Binder replacements against a DUF960 domain-containing protein

The target is a DUF960 domain-containing protein from Listeriaceae, and the binder is a minibinder of 68 residues.

Target sequence: MAKSKLFCHGKRRESHKMPPKYRTRAIDAEIPFEIQDILWQLFTILKQSQKPIDYLHVFELSIEPETQRQTIYHRQEVPAYKKTVHATLTTTKPIHHTIWIIEEADYLMMLFPSDY
Starting binder sequence: QNFESLEDLAEEVIRLYQQPGSEGIIKEFFVNLSADDFEELIKILSKYMSPEALFRVRRMYREAQAQQ

This is the structural model for those sequences.
């Protein structure tokens, strides 16, 4: 199924509007775009699921020892939600990090805990 | 509620943070807490609380200050 118009940065449909997404300079410097895109996709899936979401989402990135795949543990506290995803990266090597996505009043921010 | 020290306040925040529905009570502690004292409190709390919990405590302080 193709979602050709959902990736157009110049046009956003009102029914699927997301707040502007930002990242810290540390994220920009240290986290490959391929991995950033996956984290945004995981967040967006949950936000668009029509379930209540928290303002703090935690992504714990680790490397699965046997397969060397990127493991991503996505969690929020209120309401409780947790899900583990194993991703095969195409342009990057898997990494170890803890990364947050936080929701402010009018924007979203991807950052390291230490950036806050 | 009045606390004799920031250490006593920290102890109560840690206790209440683990209880559902306690955010409002914790915010009341923060209403008249100066920014300098709050940052000292954060230093104490950082020895016992996760980065995620500290983020939520900072959010509570910001919200308590905005309600003034």
């Amino acid at each position: 199924m193709a979602k050709s118009k959902l990736f157009c940065h110049g046009k956003r449909r009102e029914s699927h509007k997301m707040p502007p997404k930002y990242r810290t300079r540390a994220i920009d410097a240290e986290i490959p775009f391929e991995i950033q895109d996956i984290l945004w996709q995981l967040f967006t899936i949950l936000k668009q699921s029509q379930k209540p979401i928290d303002y703090l989402h935690v992504f714990e990135l680790s490397i699965e020892p046997e397969t060397q795949r990127q493991t991503i543990y996505h969690r929020q506290e209120v309401p409780a939600y947790k899900k583990t995803v194993h991703a095969t990266l195409t342009t990057t090597k898997p990494i170890h990090h803890t990364i947050w996505i936080i929701e402010e009043a009018d924007y979203l921010m991807m950052l390291f805990p230490s950036d806050y | 509620q009045n606390f004799e020290s920031l250490e006593d306040l920290a102890e109560e925040v840690i206790r209440l943070y683990q209880q559902p529905g306690s955010e409002g009570i914790i915010k009341e502690f923060f209403v008249n807490l100066s920014a300098d004292d709050f940052e000292e409190l954060i230093k104490i709390l950082s020895k016992y609380m996760s980065p995620e919990a500290l983020f939520r405590v900072r959010r509570m302080y910001r919200e308590a200050q905005a309600q003034q």

All structures here are models, and every change in binding was judged by computation, not measured in a laboratory.

1. Candidate 1 carried a single replacement in the binder's helix 3, F55Y. It was predicted to bind better than the starting design and became the running best. F55 had lain against target residues Y55, L56, W100, I102 and Y116, a largely aromatic and greasy patch. The new tyrosine kept all five contacts and added a hydrogen bond to target E104. Nearby, binder R62 gained a hydrogen bond to target Y116, while binder R59 lost its salt bridge with E104. The likely reason for the gain is that tyrosine keeps the aromatic ring and adds a polar hydroxyl beside an acidic residue.

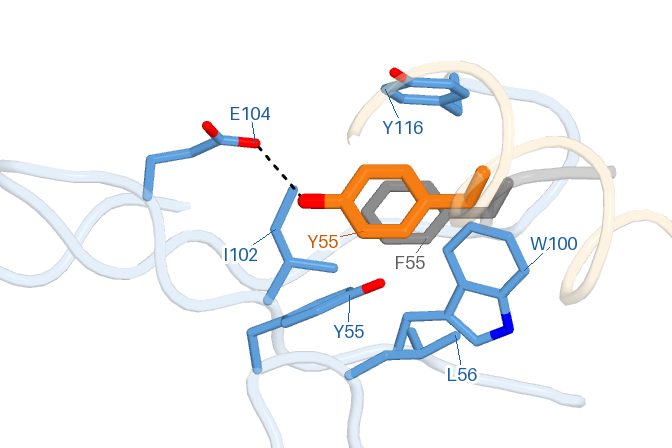
Close-up of F55Y, with the old side chain in gray, the new one in orange and target residues Y55, L56, W100, I102, E104 and Y116 in blue. The close-ups each come from a single predicted structure, whose polar contacts are dashed; some don't hold up in repeat predictions, and the text doesn't count them.

2. Candidate 2 combined E7K and P20K, both in helix 1, with R58K in helix 3. In silico it outperformed the running best and took its place, so all three replacements were carried forward. Residues 7 and 20 had no lasting contact with the target before or after. At position 58, lysine rested on target Y116 much as arginine had. The visible changes lay elsewhere: binder S22, in a loop, gained hydrogen bonds to target E77 from both its backbone and its side chain, and binder E23 settled against target V78, while binder R56 lost a hydrogen bond to target Y55. The new loop contacts may account for the gain, but the trio was tested only together, so no one replacement can be credited.

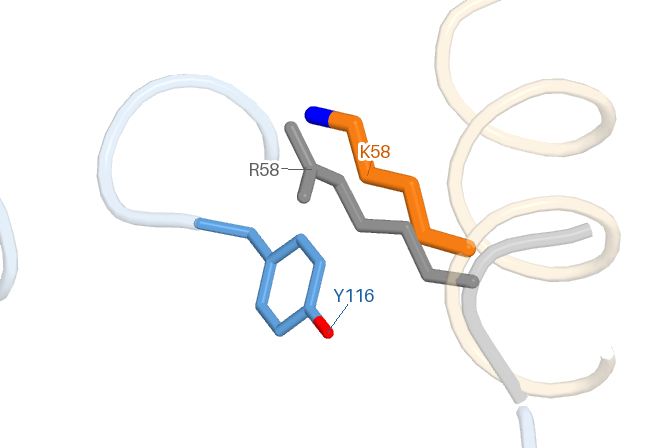
Close-up of R58K beside target residue Y116.

3. Candidate 3 brought together G21R in the loop with E52P and R62Y in helix 3. It was expected to be a much weaker binder than the running best and was set aside. The model gave no trustworthy placement for it, so only the lost contacts can be discussed. G21 had merely grazed target E77. E52 had touched target L56, V58 and W100 and formed a salt bridge with target R75, and R62 had paired with target E104 and hydrogen-bonded to Y116. Neither proline nor tyrosine carries a charge to replace those salt bridges, which probably contributed, though the three effects cannot be separated.

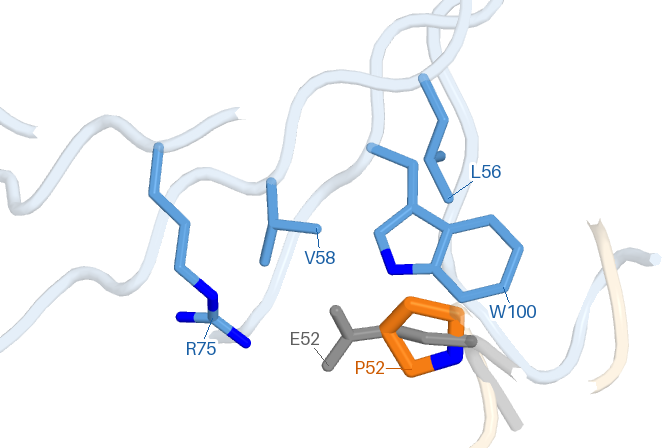
Close-up of E52P, with target residues L56, V58, R75 and W100.

4. Candidate 4 tested I14R alone, in helix 1. It was computed to be neither clearly favorable nor clearly unfavorable, and the running best was kept. Position 14 had no lasting contact with the target as isoleucine and gained none as arginine. Two contacts elsewhere disappeared, binder E23 with target V78 and binder E52 with target V58, without a discernible cost. A new charge with no target partner has little obvious way to help, which fits the flat result.

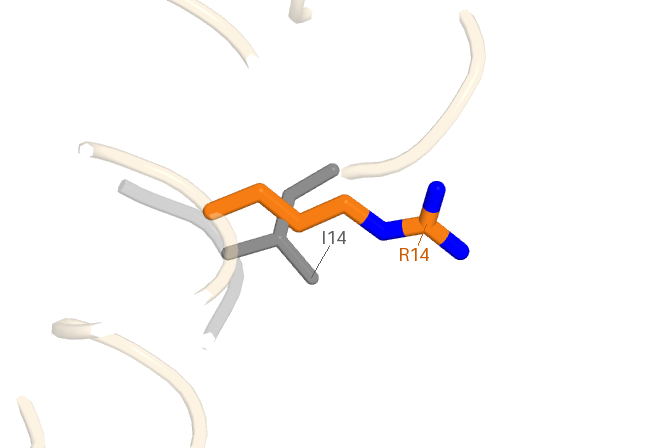
Close-up of I14R, where no target residue is close enough to be drawn.

5. Candidate 5 made three replacements in helix 3: E52Q, K58V and R59V. The combination was computed to be strongly unfavorable, and it was not carried forward. Again the model offered no dependable pose. In the running best, E52 paired with target R75, K58 lay against target Y116, and R59 touched target Y55, formed a salt bridge with E104 and hydrogen-bonded to the backbone of E103. All three replacements removed a charge, so lost pairing with R75 and E104 is a reasonable explanation, but the share of each is unknown.

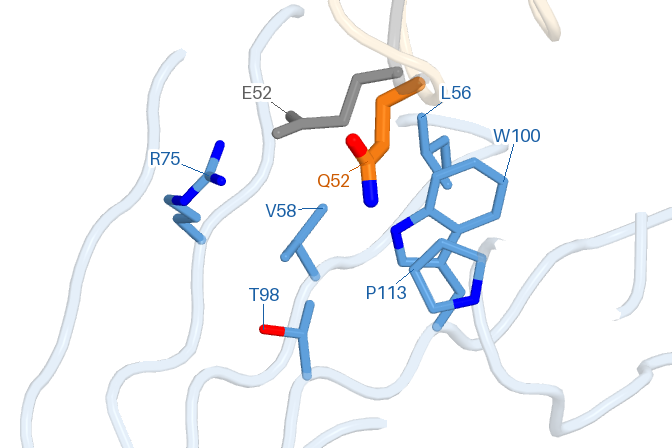
Close-up of E52Q, with the variant laid onto the earlier design's pose and target residues L56, V58, R75, T98, W100 and P113 drawn.

6. Candidate 6 isolated R62Y, near the end of helix 3. It was predicted to bind worse, and the running best stood. R62 had held target E104 through a salt bridge and target Y116 through a hydrogen bond; the tyrosine kept no lasting hold on the target. Binder R56 regained a hydrogen bond to target Y55, but E23 lost its contact with V78. The likely reason is that tyrosine, being uncharged, cannot replace arginine's salt bridge with the acidic E104.

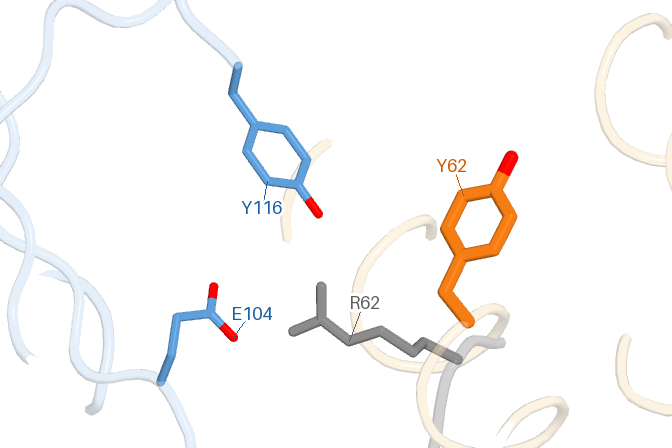
Close-up of R62Y, with target residues E104 and Y116.

7. Candidate 7 changed three neighbors in helix 3: Y55M, R56Y and K58W. It underperformed the running best in silico by a wide margin and was dropped. No reliable pose emerged. Before the change, binder Y55 covered the aromatic patch and hydrogen-bonded to target E104, while R56 formed salt bridges with target D54 and E77 and lay against Y55, L56 and E77. K58 rested on target Y116. The set gave up two positive charges facing an acidic part of the target, a plausible cause of the loss, although Y55M may have added to it.

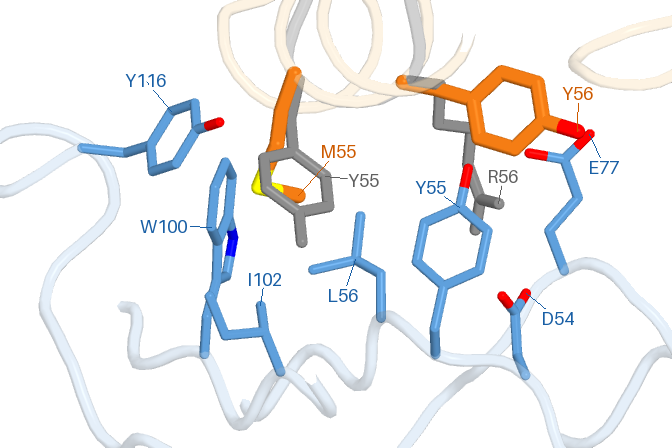
Close-up of Y55M and R56Y, with the variant laid onto the earlier design's pose and target residues D54, Y55, L56, E77, W100, I102 and Y116 drawn.

8. Candidate 8 held one replacement, R59L, in helix 3. It was expected to hurt binding severely, and the running best remained in place. R59 had touched target Y55, formed a salt bridge with E104 and hydrogen-bonded to the backbone of E103. Leucine kept only a slight brush with Y55. Contacts also vanished between binder E23 and V78, binder E52 and W100, and binder Y55 and target Y55. Leucine can neither pair with an acid nor form a side-chain hydrogen bond, which probably explains much of the drop.

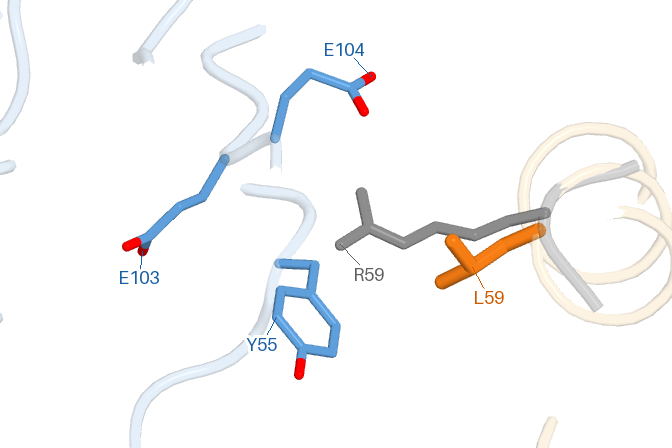
Close-up of R59L, with target residues Y55, E103 and E104.

9. Candidate 9 carried S22M in the loop after helix 1. It was expected to be a weaker binder, so it was not kept. S22 had made hydrogen bonds to target E77 with both backbone and side chain; methionine lost both and met E77 only glancingly. Binder E23 let go of target V78, while binder R56 gained a hydrogen bond to target Y55. A greasy side chain beside an acidic residue is probably a poor exchange for a small polar one.

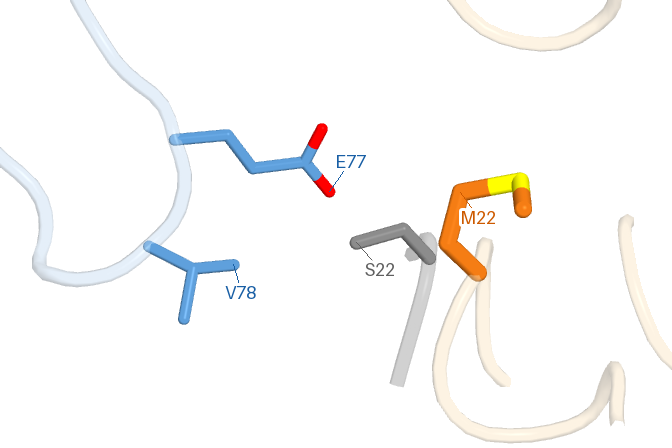
Close-up of S22M, with target residues E77 and V78.

10. Candidate 10 tried P51A, at the start of helix 3. Its predicted binding was essentially level with the running best, which was retained. Alanine still lay against target W100, as proline had. Around it, binder E52 lost its contacts with V58 and W100 and came near target E77, which has the same negative charge, and E23 lost V78. These shifts might have suggested a penalty, yet none was evident. Both residues are small and nonpolar, which may be all this position needs.

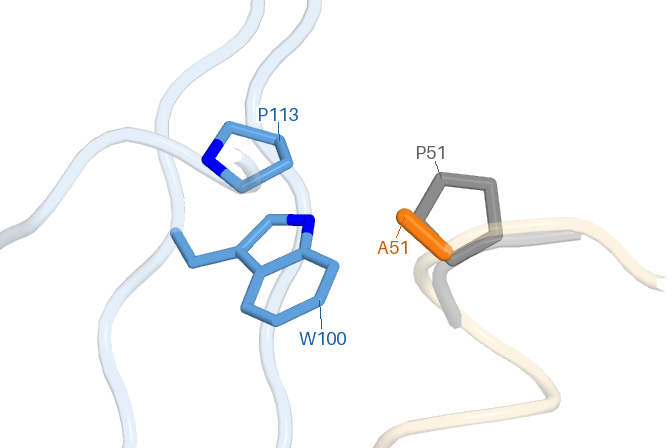
Close-up of P51A, with target residues W100 and P113.

11. Candidate 11 joined E23D in the loop to R59K and R62W in helix 3. Together they were predicted to bind much worse, and the running best was unchanged. Aspartate lost the contact that E23 had made with target V78. K59 kept the contact with target Y55 and the salt bridge with E104 but not the hydrogen bond to the backbone of E103. W62 lost both the salt bridge with E104 and the hydrogen bond to Y116. Binder R56 gained a hydrogen bond to Y55, while binder E63 came near the like-charged E104. Losing the positive charge at position 62 probably hurt, in line with R62Y, but the other two replacements may share the blame.

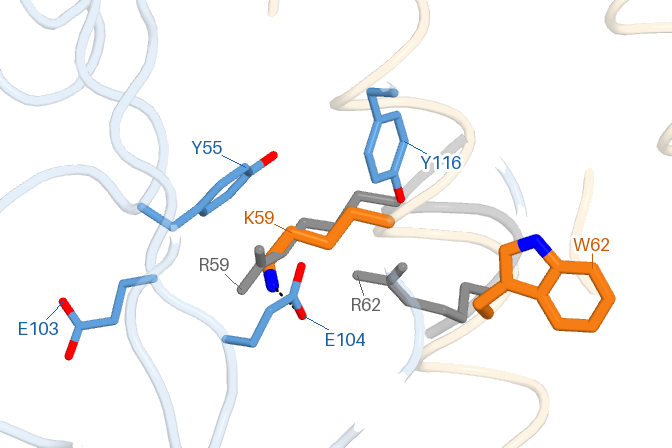
Close-up of R59K and R62W, with target residues Y55, E103, E104 and Y116.

12. Candidate 12 made one conservative replacement in helix 3, V57I. It was expected to be a stronger binder and became the running best, so I57 was carried forward. Neither valine nor isoleucine had a lasting contact with the target, and no contact elsewhere was seen to change. The contacts therefore do not explain the gain.

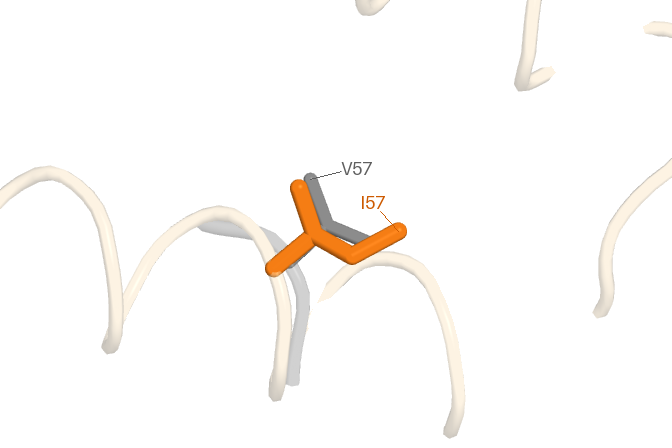
Close-up of V57I, where no target residue is close enough to be drawn.

13. Candidate 13 combined G21Y in the loop with P51V and E52W in helix 3. It was computed to be far less favorable than the running best and was rejected. The binder moved to a different pose. V51 still met target W100, but Y21 found no lasting partner. W52 touched L56, V58, R75, Q76 and E77 and hydrogen-bonded to the backbone of L56, yet the salt bridge with R75 was gone. The loop also lost its contacts with E77 and V78, while R62 gained new ones with Y116. More contacts at position 52 did not make up for the rest, perhaps because tryptophan is bulky and cannot pair with R75.

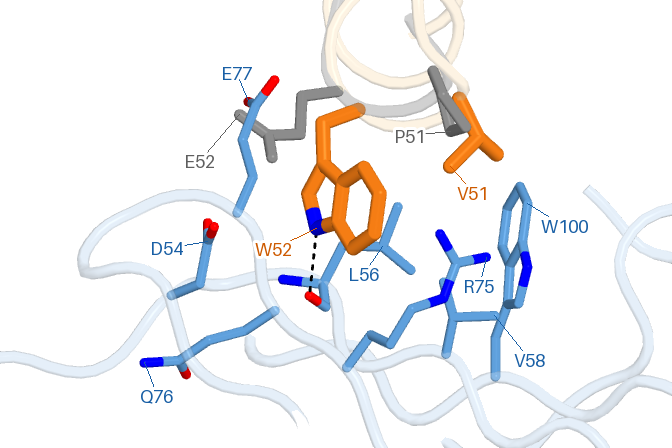
Close-up of E52W and P51V, with the old binder laid onto the new pose and target residues D54, L56, V58, R75, Q76, E77 and W100 drawn.

14. Candidate 14 tested E52F by itself, in helix 3. This replacement alone was expected to weaken binding greatly, and it was discarded. No credible pose was found. E52 had combined contacts to L56, V58 and W100 with a salt bridge to target R75. Phenylalanine suits greasy neighbors but has no negative charge for R75, which is the likeliest reason for the loss.

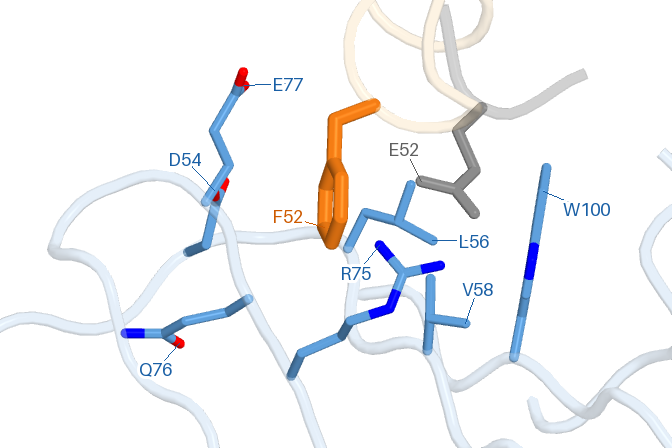
Close-up of E52F, with target residues D54, L56, V58, R75, Q76, E77 and W100.

15. Candidate 15 placed P51L, Y55V and R59I together in helix 3. It was predicted to bind worse than the running best and went no further. L51 still touched W100. V55 kept only W100 and Y116 from the former patch and lost the hydrogen bond to E104. I59 touched Y55, I102 and E104, but without a salt bridge or hydrogen bond. Elsewhere, S22 and R56 picked up some contacts, while E52 and R56 lost others. Exchanging an aromatic and a charged residue for smaller or uncharged greasy ones probably cost more than it gave, though the parts were not tested separately here.

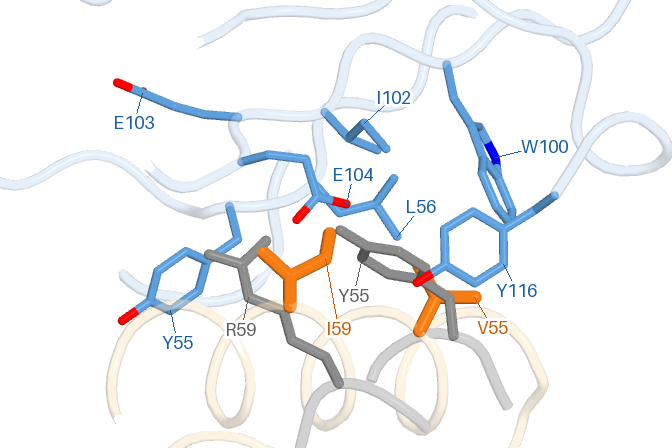
Close-up of Y55V and R59I, with target residues Y55, L56, W100, I102, E103, E104 and Y116.

16. Candidate 16 carried E11K, in helix 1. It was computed to be about as favorable as the running best, which was kept. Neither side chain had a lasting contact with the target, and no contact changed elsewhere. Reversing a charge this far from the target's surface seems to matter little.

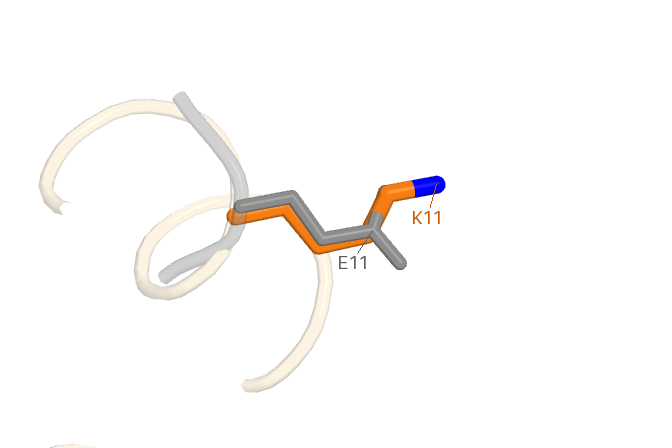
Close-up of E11K, where no target residue is close enough to be drawn.

17. Candidate 17 combined S22Y in the loop with R56E and R59I in helix 3. It was expected to be a far weaker binder and was not adopted. The model could not place it with any assurance. S22 had hydrogen-bonded to target E77, R56 had formed salt bridges with D54 and E77, and R59 had paired with E104. Turning position 56 negative would set like charges against D54 and E77, a probable source of trouble, but R59I and S22Y could also have contributed.

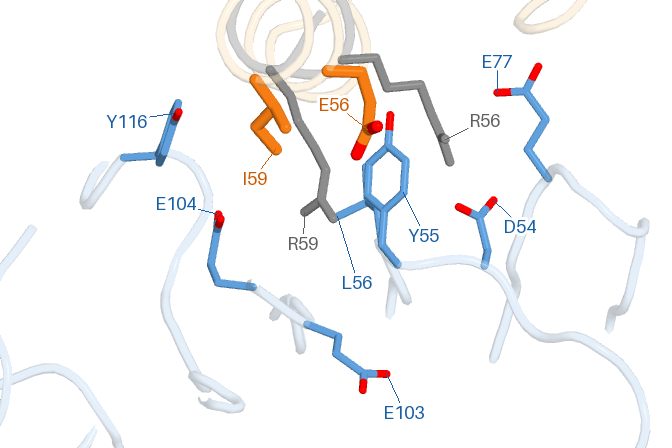
Close-up of R56E and R59I, with the variant laid onto the earlier design's pose and target residues D54, Y55, L56, E77, E103, E104 and Y116 drawn.

The best design overall was candidate 12, which carries E7K, P20K, F55Y, V57I and R58K. It is predicted to bind far better than the starting design, and its modelled interface is a confident one.

Best binder sequence: QNFESLKDLAEEVIRLYQQKGSEGIIKEFFVNLSADDFEELIKILSKYMSPEALYRIKRMYREAQAQQ

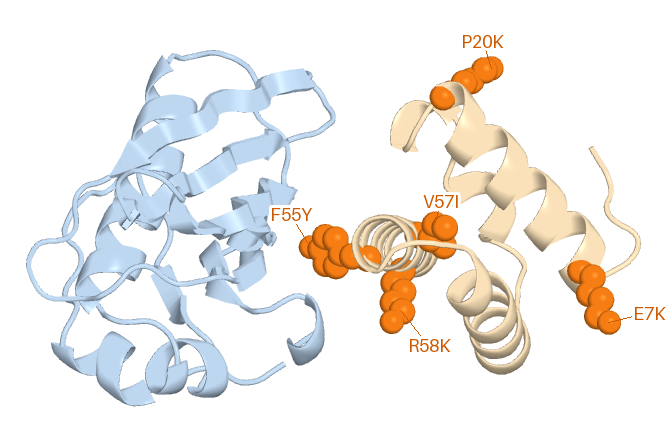
The whole complex, with the target in pale blue, the binder in pale orange and the side chains that differ from the start as orange spheres.

What this target wants from a binder, according to the predictions, is one helix that sets an aromatic residue among well-placed charges. Position 55 carries the center: a tyrosine there covers target Y55, L56, W100, I102 and Y116 and also reaches E104. Methionine and valine appeared only in losing combinations, so the case against them is suggestive.

Around that center, charge matters most. Position 59 favors arginine for E104 and the backbone of E103; leucine alone was severely unfavorable, and lysine remains unresolved. Position 62 also favors arginine, since tyrosine alone was worse. Position 52 favors glutamate, which pairs with R75, and phenylalanine alone was a large loss. Position 56 probably needs a positive charge for D54 and E77, though its replacements were never tested alone. At position 58, arginine and lysine both touch Y116, and nothing tested separates them.

At the edges, position 22 favors a small polar serine beside E77 over methionine. Position 51 accepts proline or alanine against W100. Isoleucine at position 57 is favored for reasons the contacts do not show, and single changes at positions 11 and 14, away from the target, made little difference. The predictions advise most strongly against trading the charged residues at 52, 59 and 62 for greasy or uncharged ones, even when the newcomer can make contacts of its own.